Designing a minibinder against Caulobacter ribonuclease VapC

This site on the Caulobacter ribonuclease VapC posed a problem of mixed chemistry. Its largely helical surface set leucines, isoleucines and valine among acidic and basic side chains, so a partner had to cover nonpolar groups while accommodating charges that are costly to remove from water.

The target sequence was: MVVDASAIVAILLGEPEAVDFTARLRDEPGDRLMSSVNYWETLARAEVAKGEIGRLEAESLLKALRIKIMPVDAADTRLAIDAFIRFGRRTPAGLNLGDCFAYALAATHGGALLYKGDDFSRTDLRSALNEA

The 93-residue minibinder started as: MSVEEKVKKLQKAYSRGEIPNNEGSIKYYLQELKDLLKERKEFLKSPEGKTNEKKEFDYAFMNWLIKKTLYDLIKNYKDYPKEIEELKESLKQ

A model of the two together, with the target as the first chain:
Amino acid sequence: MVVDASAIVAILLGEPEAVDFTARLRDEPGDRLMSSVNYWETLARAEVAKGEIGRLEAESLLKALRIKIMPVDAADTRLAIDAFIRFGRRTPAGLNLGDCFAYALAATHGGALLYKGDDFSRTDLRSALNEA
Amino acid sequence: MSVEEKVKKLQKAYSRGEIPNNEGSIKYYLQELKDLLKERKEFLKSPEGKTNEKKEFDYAFMNWLIKKTLYDLIKNYKDYPKEIEELKESLKQ
Repeated sequence: MVVDASAIVAILLGEPEAVDFTARLRDEPGDRLMSSVNYWETLARAEVAKGEIGRLEAESLLKALRIKIMPVDAADTRLAIDAFIRFGRRTPAGLNLGDCFAYALAATHGGALLYKGDDFSRTDLRSALNEA
Repeated sequence: MSVEEKVKKLQKAYSRGEIPNNEGSIKYYLQELKDLLKERKEFLKSPEGKTNEKKEFDYAFMNWLIKKTLYDLIKNYKDYPKEIEELKESLKQ
């Protein structure tokens, strides 16, 4: 599965969704992937929320969950710009920069994404929670 | 206790991802940390310990919960050095 920054931040901050995300990550039989762009976003949101302590907790969480951070090359970037054209801020889906890279990685790795709320509900990606 | 139950317990007293600075919250999270440390010791004694991926996940996530709880206590409760110092020493074990 691919993991969006919103899922990790929810666990980090103890948001209502944290229980379901933790359970789904625990039960994943395959790799847990995250784009390097979403890794950056996770650390940035942790910094805004809790400063250095938040970043340390986020790094430790990613390691504990065995999240594999995926590099971004030119091909990944082309897929992300295609996602922006289809689902970006100019469209009803309203994906931001990080969302477009999460989309691109998920689309090339089985099409399932773990994300909070309805952030990707107007896309053709499957929600990892709905696979149960 | 399952990973899900551990997350639920930590959510109960969190405010915007932080431990509120009051006696009730400090006492609650000190007890939660002690319980996690006891559970980790019991996990390490298990003959079936790290025999599958789910048990390894639970151990790693439990270690993360211990680190997070300590960091949040240290950040928010620097004015309680005696209790925090005792806890820091227990974590070295």

All structures and binding outcomes here were predictions, with no affinity measurements behind them. Each round made one mutation in the parent sequence, meaning the best binder up to that point.

Round 1 changed glutamine 11 to glutamate, and computed binding went down. In the binder's first helix, Gln11 had rested against target Gly14 and hydrogen-bonded to the backbone of Gly14 and Glu15. Glutamate made no lasting contact, probably because its carboxylate could not donate a hydrogen bond as the amide could.

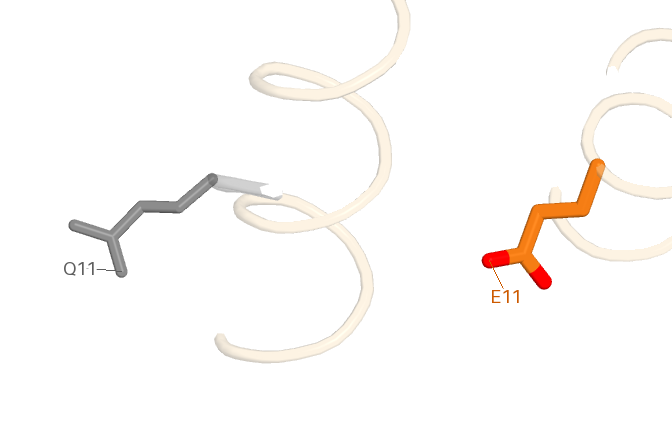
Glutamine 11 to glutamate, with the old binder overlaid on the new pose, the old side chain gray, the new one orange and no target residue (otherwise blue) near enough to draw. The close-ups each come from a single predicted structure, whose polar contacts are dashed; only those that persist from model to model count as bonds in the text.

In round 2, tyrosine 14 to glutamate underperformed in silico. This first-helix tyrosine had only grazed target Leu13, and glutamate found no steady partner. Packing was also lost elsewhere, including that of binder Trp64 on target Ile11, which suggested that the ring helped seat the binder.

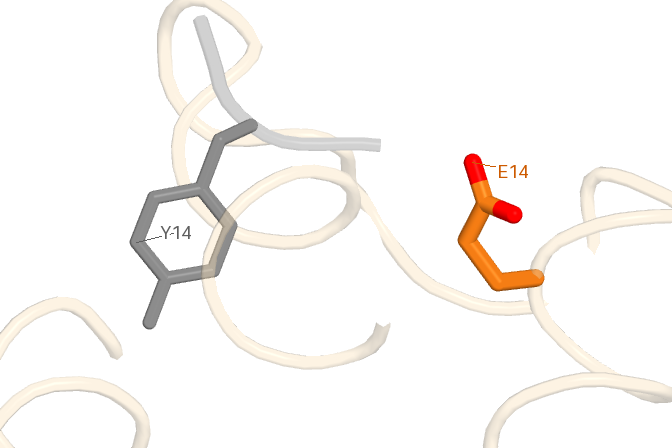
Tyrosine 14 to glutamate in overlay, with no target residue close enough to show.

Round 3 mutated aspartate 58 to asparagine, and computed binding went down sharply. Asp58, in the binder's fourth helix, had formed a salt bridge with target Arg26. Asparagine still touched the arginine but could not pair with its charge. Since the two side chains are nearly the same size, charge was the likely difference.

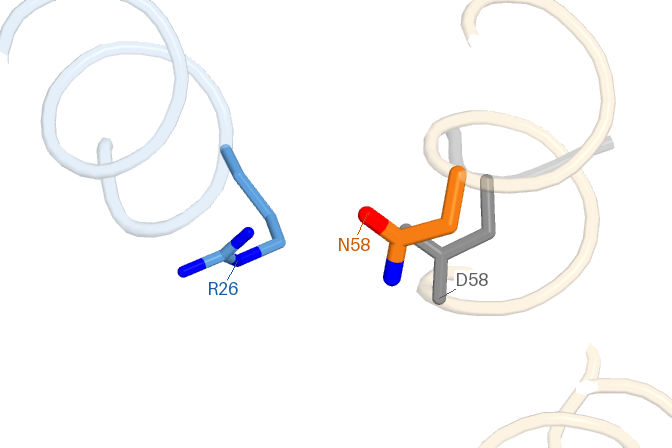
Aspartate 58 to asparagine, beside target Arg26.

Lysine 8 to aspartate, in round 4, underperformed the parent sequence in silico. From the first helix, Lys8 had lain against target Val19, whereas aspartate held no contact. Lysine's methylene groups can cover a nonpolar neighbour, and the short acid presumably could not.

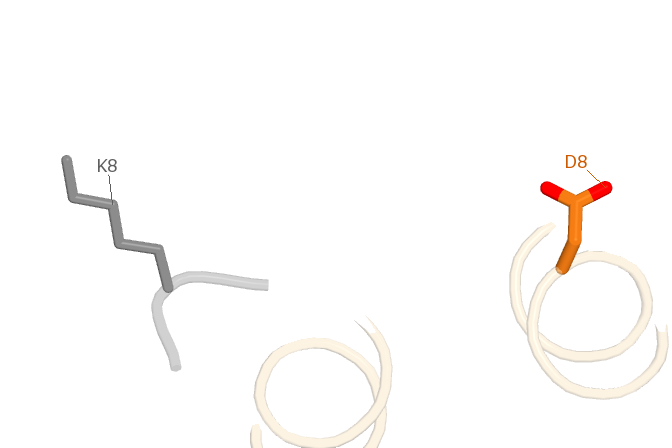
Lysine 8 to aspartate in overlay, with no target residue in drawing range.

Round 5 took aspartate 58 to tyrosine and brought a large drop in computed binding. The complex could not be modelled reliably, so the tyrosine's contacts were unknown. Like asparagine, it lacked the negative charge that had paired with target Arg26, a plausible common cause.

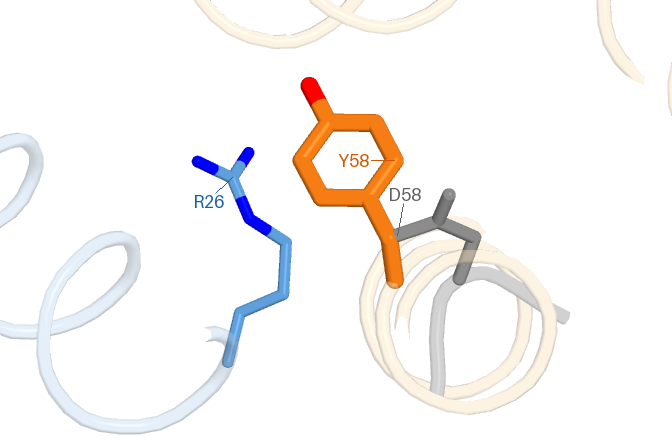
Aspartate 58 to tyrosine, with target Arg26.

With aspartate 72 to threonine in round 6, the design underperformed by a wide margin in silico. Asp72, on the fourth helix, had made a salt bridge to target Lys50 despite lying near the acidic target Glu57. Threonine kept no steady contact, and binder Tyr71 and Lys75 lost their packing on target Glu57 and Ile53, respectively. Both the missing charge pair and the looser packing may have contributed.

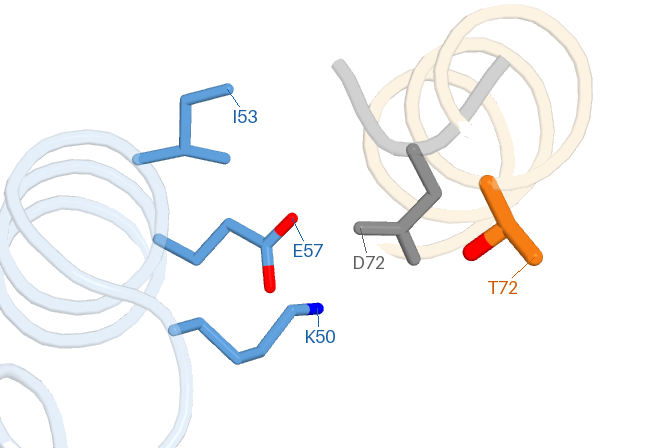
Aspartate 72 to threonine, with target Lys50, Ile53 and Glu57.

Round 7, lysine 75 to tyrosine, left computed binding about level. This fourth-helix lysine had hydrogen-bonded to the backbone of target Lys50 and leaned on target Ile53. Tyrosine packed against both, apparently an even trade of a polar bond for surface contact. The parent sequence kept lysine.

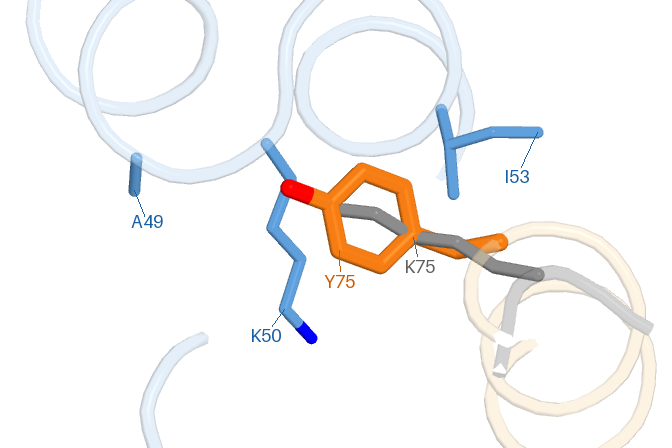
Lysine 75 to tyrosine, with target Ala49, Lys50 and Ile53.

Round 8 changed lysine 8 to glutamate, and computed binding fell. As with aspartate, the contact with target Val19 disappeared and binder Trp64 came away from target Ile11. A longer acid did not help, suggesting that lysine's reach, its positive charge or both mattered.

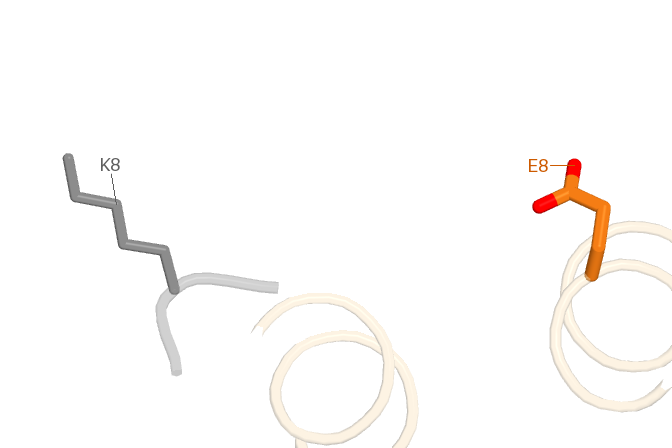
Lysine 8 to glutamate in overlay, with no target residue near enough to draw.

In round 9, proline 81 to lysine far outperformed the parent sequence in silico. Neither residue at this fifth-helix position held a contact with the target. Elsewhere, binder Glu4 gained packing and a salt bridge with target Arg26, and binder Gln11 settled against target Val19, while binder Tyr71 and Lys75 lost packing on target Glu57 and Ile53. Proline restricts the backbone, so replacing it may have let the helices sit differently, though the contacts did not establish this. The mutation was carried forward.

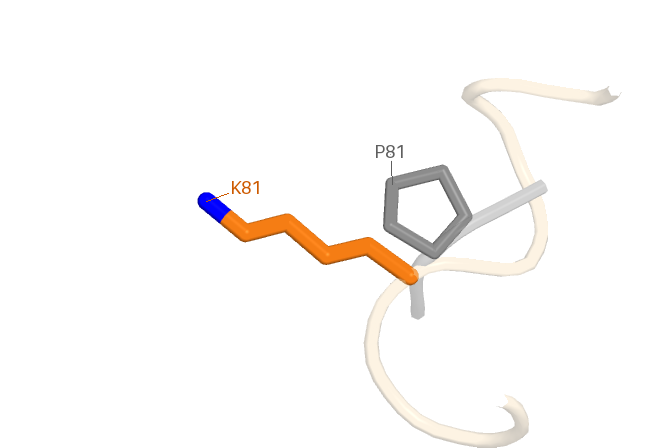
Proline 81 to lysine in overlay, with no target residue close enough to appear.

Lysine 12 to asparagine, in round 10, made little difference to computed binding and was not kept. On the first helix, Lys12 had packed against target Val19, which asparagine merely brushed. Binder Lys92 and Gln93 also lost contacts with target Leu56 and Lys63, so these interactions seemed dispensable.

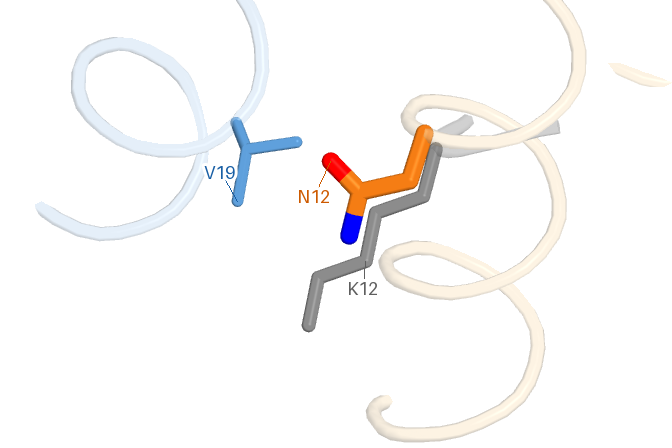
Lysine 12 to asparagine, beside target Val19.

Round 11 shortened glutamate 4 to aspartate, and the design performed about as well as its parent in silico. Either acid at this first-helix position packed against target Arg26 and formed the salt bridge, suggesting some freedom in length when the charge was preserved. Glutamate stayed.

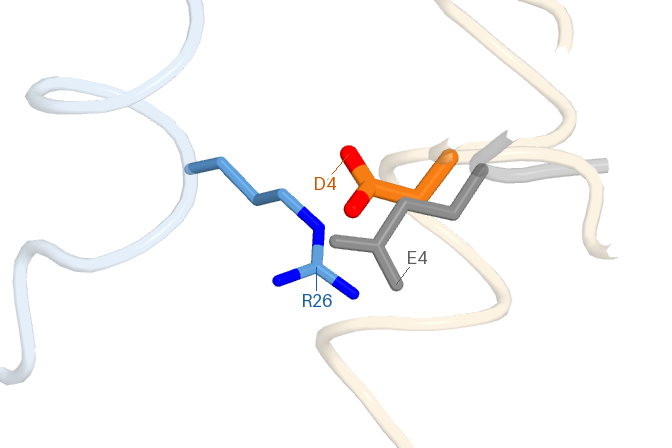
Glutamate 4 to aspartate, beside target Arg26.

Round 12 changed lysine 54 to tryptophan, and computed binding went down steeply. Lys54, in the fourth helix, had paired with target Asp27 and lain along target Arg26 despite their like charges. Tryptophan maintained neither contact. The rigid, neutral ring was probably a poor substitute for a flexible chain with a charged tip.

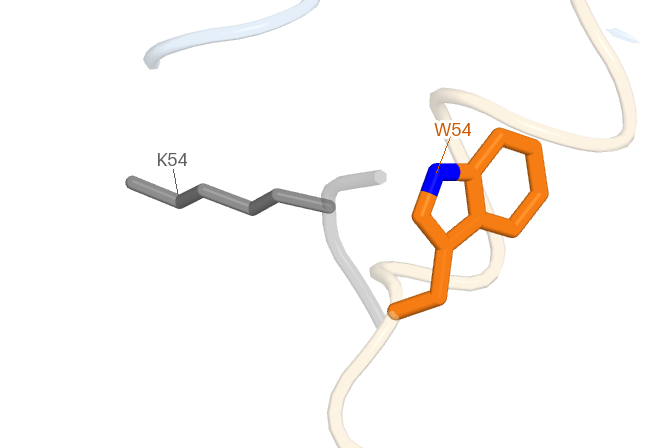
Lysine 54 to tryptophan in overlay, with no target residue in drawing range.

Tyrosine 77 to arginine, in round 13, outperformed the parent sequence in silico. The position lay in a binder loop and had no steady target contact before or after. Binder Leu91 gained packing on target Ser60, hinting at an indirect effect, but the cause remained unclear. Arg77 joined Lys81 in the parent sequence.

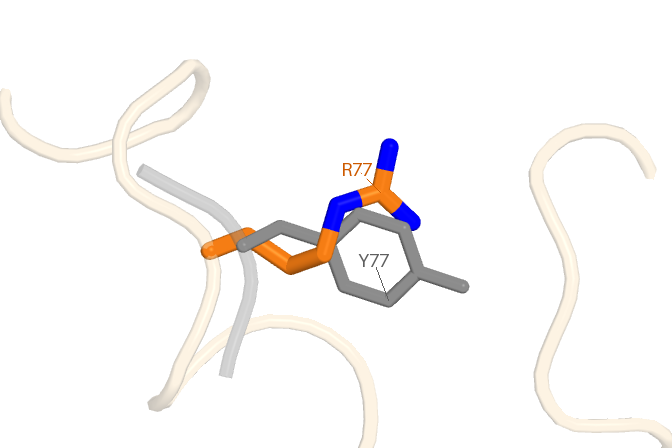
Tyrosine 77 to arginine, with no target residue near enough to show.

Round 14 mutated leucine 91 to isoleucine, and computed binding held steady. In the fifth helix, leucine had packed against target Leu56 and Ser60. Isoleucine lay against target Leu56 and Glu57 and hydrogen-bonded through its backbone to Ser60, while binder Lys88 gained a salt bridge to target Glu52. The new contacts brought no clear predicted benefit, and leucine was retained.

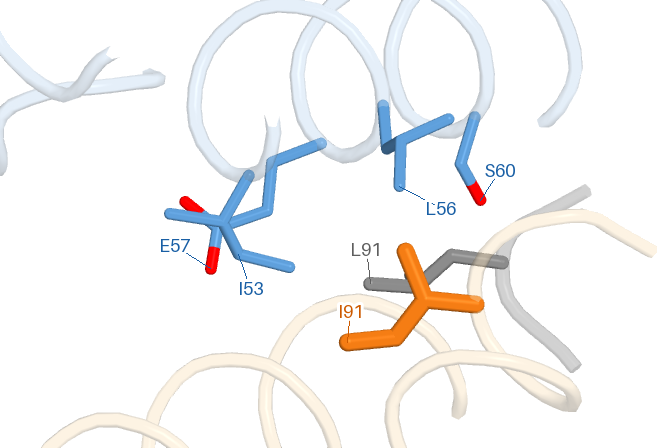
Leucine 91 to isoleucine, with target Ile53, Leu56, Glu57 and Ser60.

In round 15, glutamate 53 to asparagine roughly matched the parent sequence in silico and was not adopted. Both side chains at this fourth-helix position only skimmed target Arg66, which probably explained why removing the charge mattered so little.

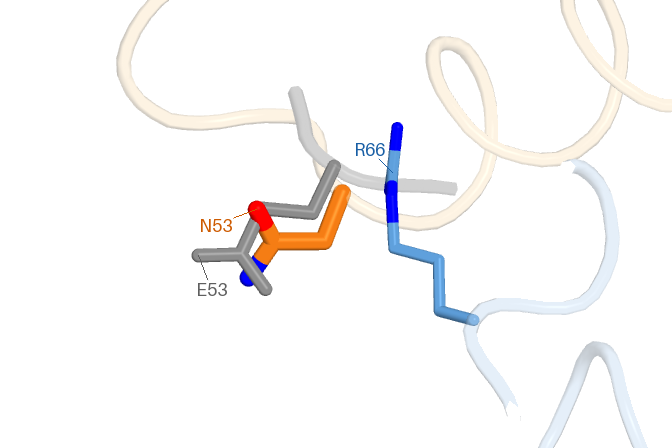
Glutamate 53 to asparagine, with target Arg66.

Round 16, lysine 68 to phenylalanine, left computed binding essentially unchanged. From the fourth helix, Lys68 had formed a salt bridge with target Glu57 and a hydrogen bond to the backbone of target Leu12, while sitting near the positive target Lys50. Phenylalanine packed against Leu12 and Glu57 instead. Binder Gln11 and Ser15 lost hydrogen bonds to the target backbone, and binder Asp72 lost its bridge to Lys50. New packing and relief of repulsion may have offset these losses, and the bridge alone may not have explained round 6. Lysine was kept.

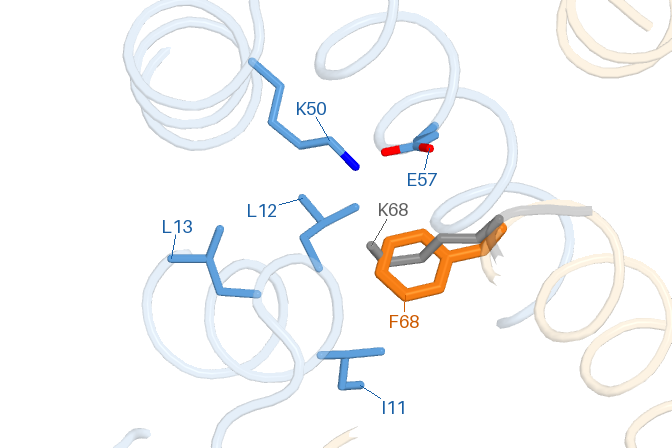
Lysine 68 to phenylalanine, with target Ile11, Leu12, Leu13, Lys50 and Glu57.

After glutamine 93 to glutamate in round 17, computed binding stayed much the same. The binder's terminal glutamine had made only glancing contact with target Lys63. Glutamate hydrogen-bonded to that lysine through its own backbone, but formed no salt bridge, so its charge seemed to add little. The mutation was not retained.

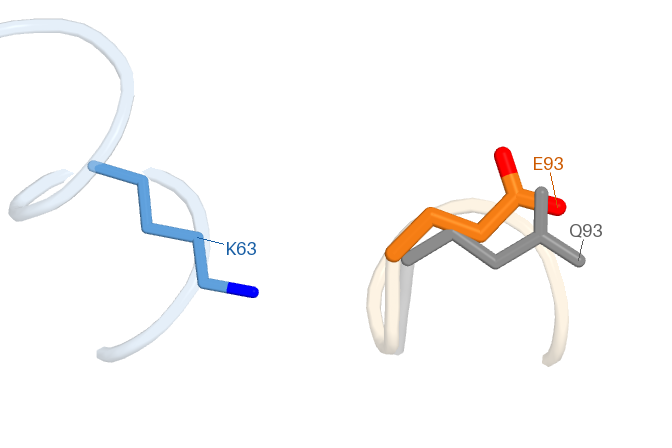
Glutamine 93 to glutamate, beside target Lys63.

The best design came from round 13 and carried proline 81 to lysine and tyrosine 77 to arginine. It far outperformed the starting binder in silico, and its interface was predicted with confidence.

Its sequence was: MSVEEKVKKLQKAYSRGEIPNNEGSIKYYLQELKDLLKERKEFLKSPEGKTNEKKEFDYAFMNWLIKKTLYDLIKNRKDYKKEIEELKESLKQ

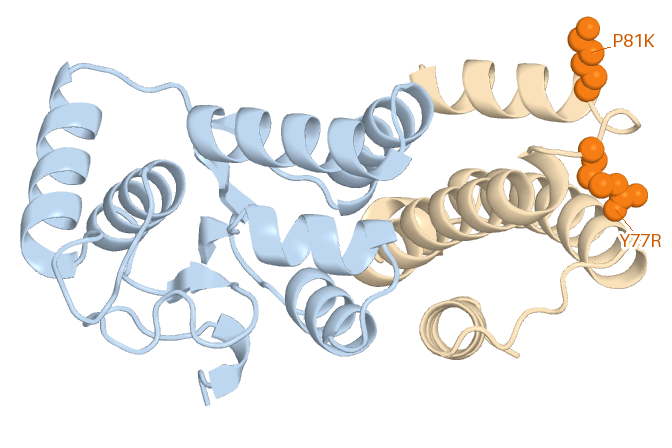
The whole final complex, with the target pale blue, the binder pale orange and the side chains that differ from the start as orange spheres.

The predictions favored a nonpolar centre bordered by matched charges. On the binder's fourth helix, Phe57 lay against target Leu25, Arg26, Arg32 and Leu65; Phe61 covered target Ile11, Thr22, Leu61 and Leu65; and Trp64 met target Ile11, Leu12, Ser60 and Leu61. Binder Ala60 and Tyr71 extended this surface to target Ala64 and Ile53. None of these binder residues was mutated, so the case for them rested on modelled contacts alone.

The clearest predicted preferences were for binder Asp58 opposite target Arg26, binder Lys54 opposite target Asp27, and binder Asp72 near target Lys50. Every neutral replacement tried at these positions cost a great deal of computed binding. On the binder's first helix, the predictions favored Lys8, Gln11 and Tyr14 over acids, at least in the starting design, while position 4 accepted either acid. Binder positions 12, 53, 68, 75, 91 and 93 tolerated the replacements tried. Away from direct contact, arginine was favored over tyrosine at binder position 77 and lysine over proline at 81, gains that came with the contacting residues left unmutated.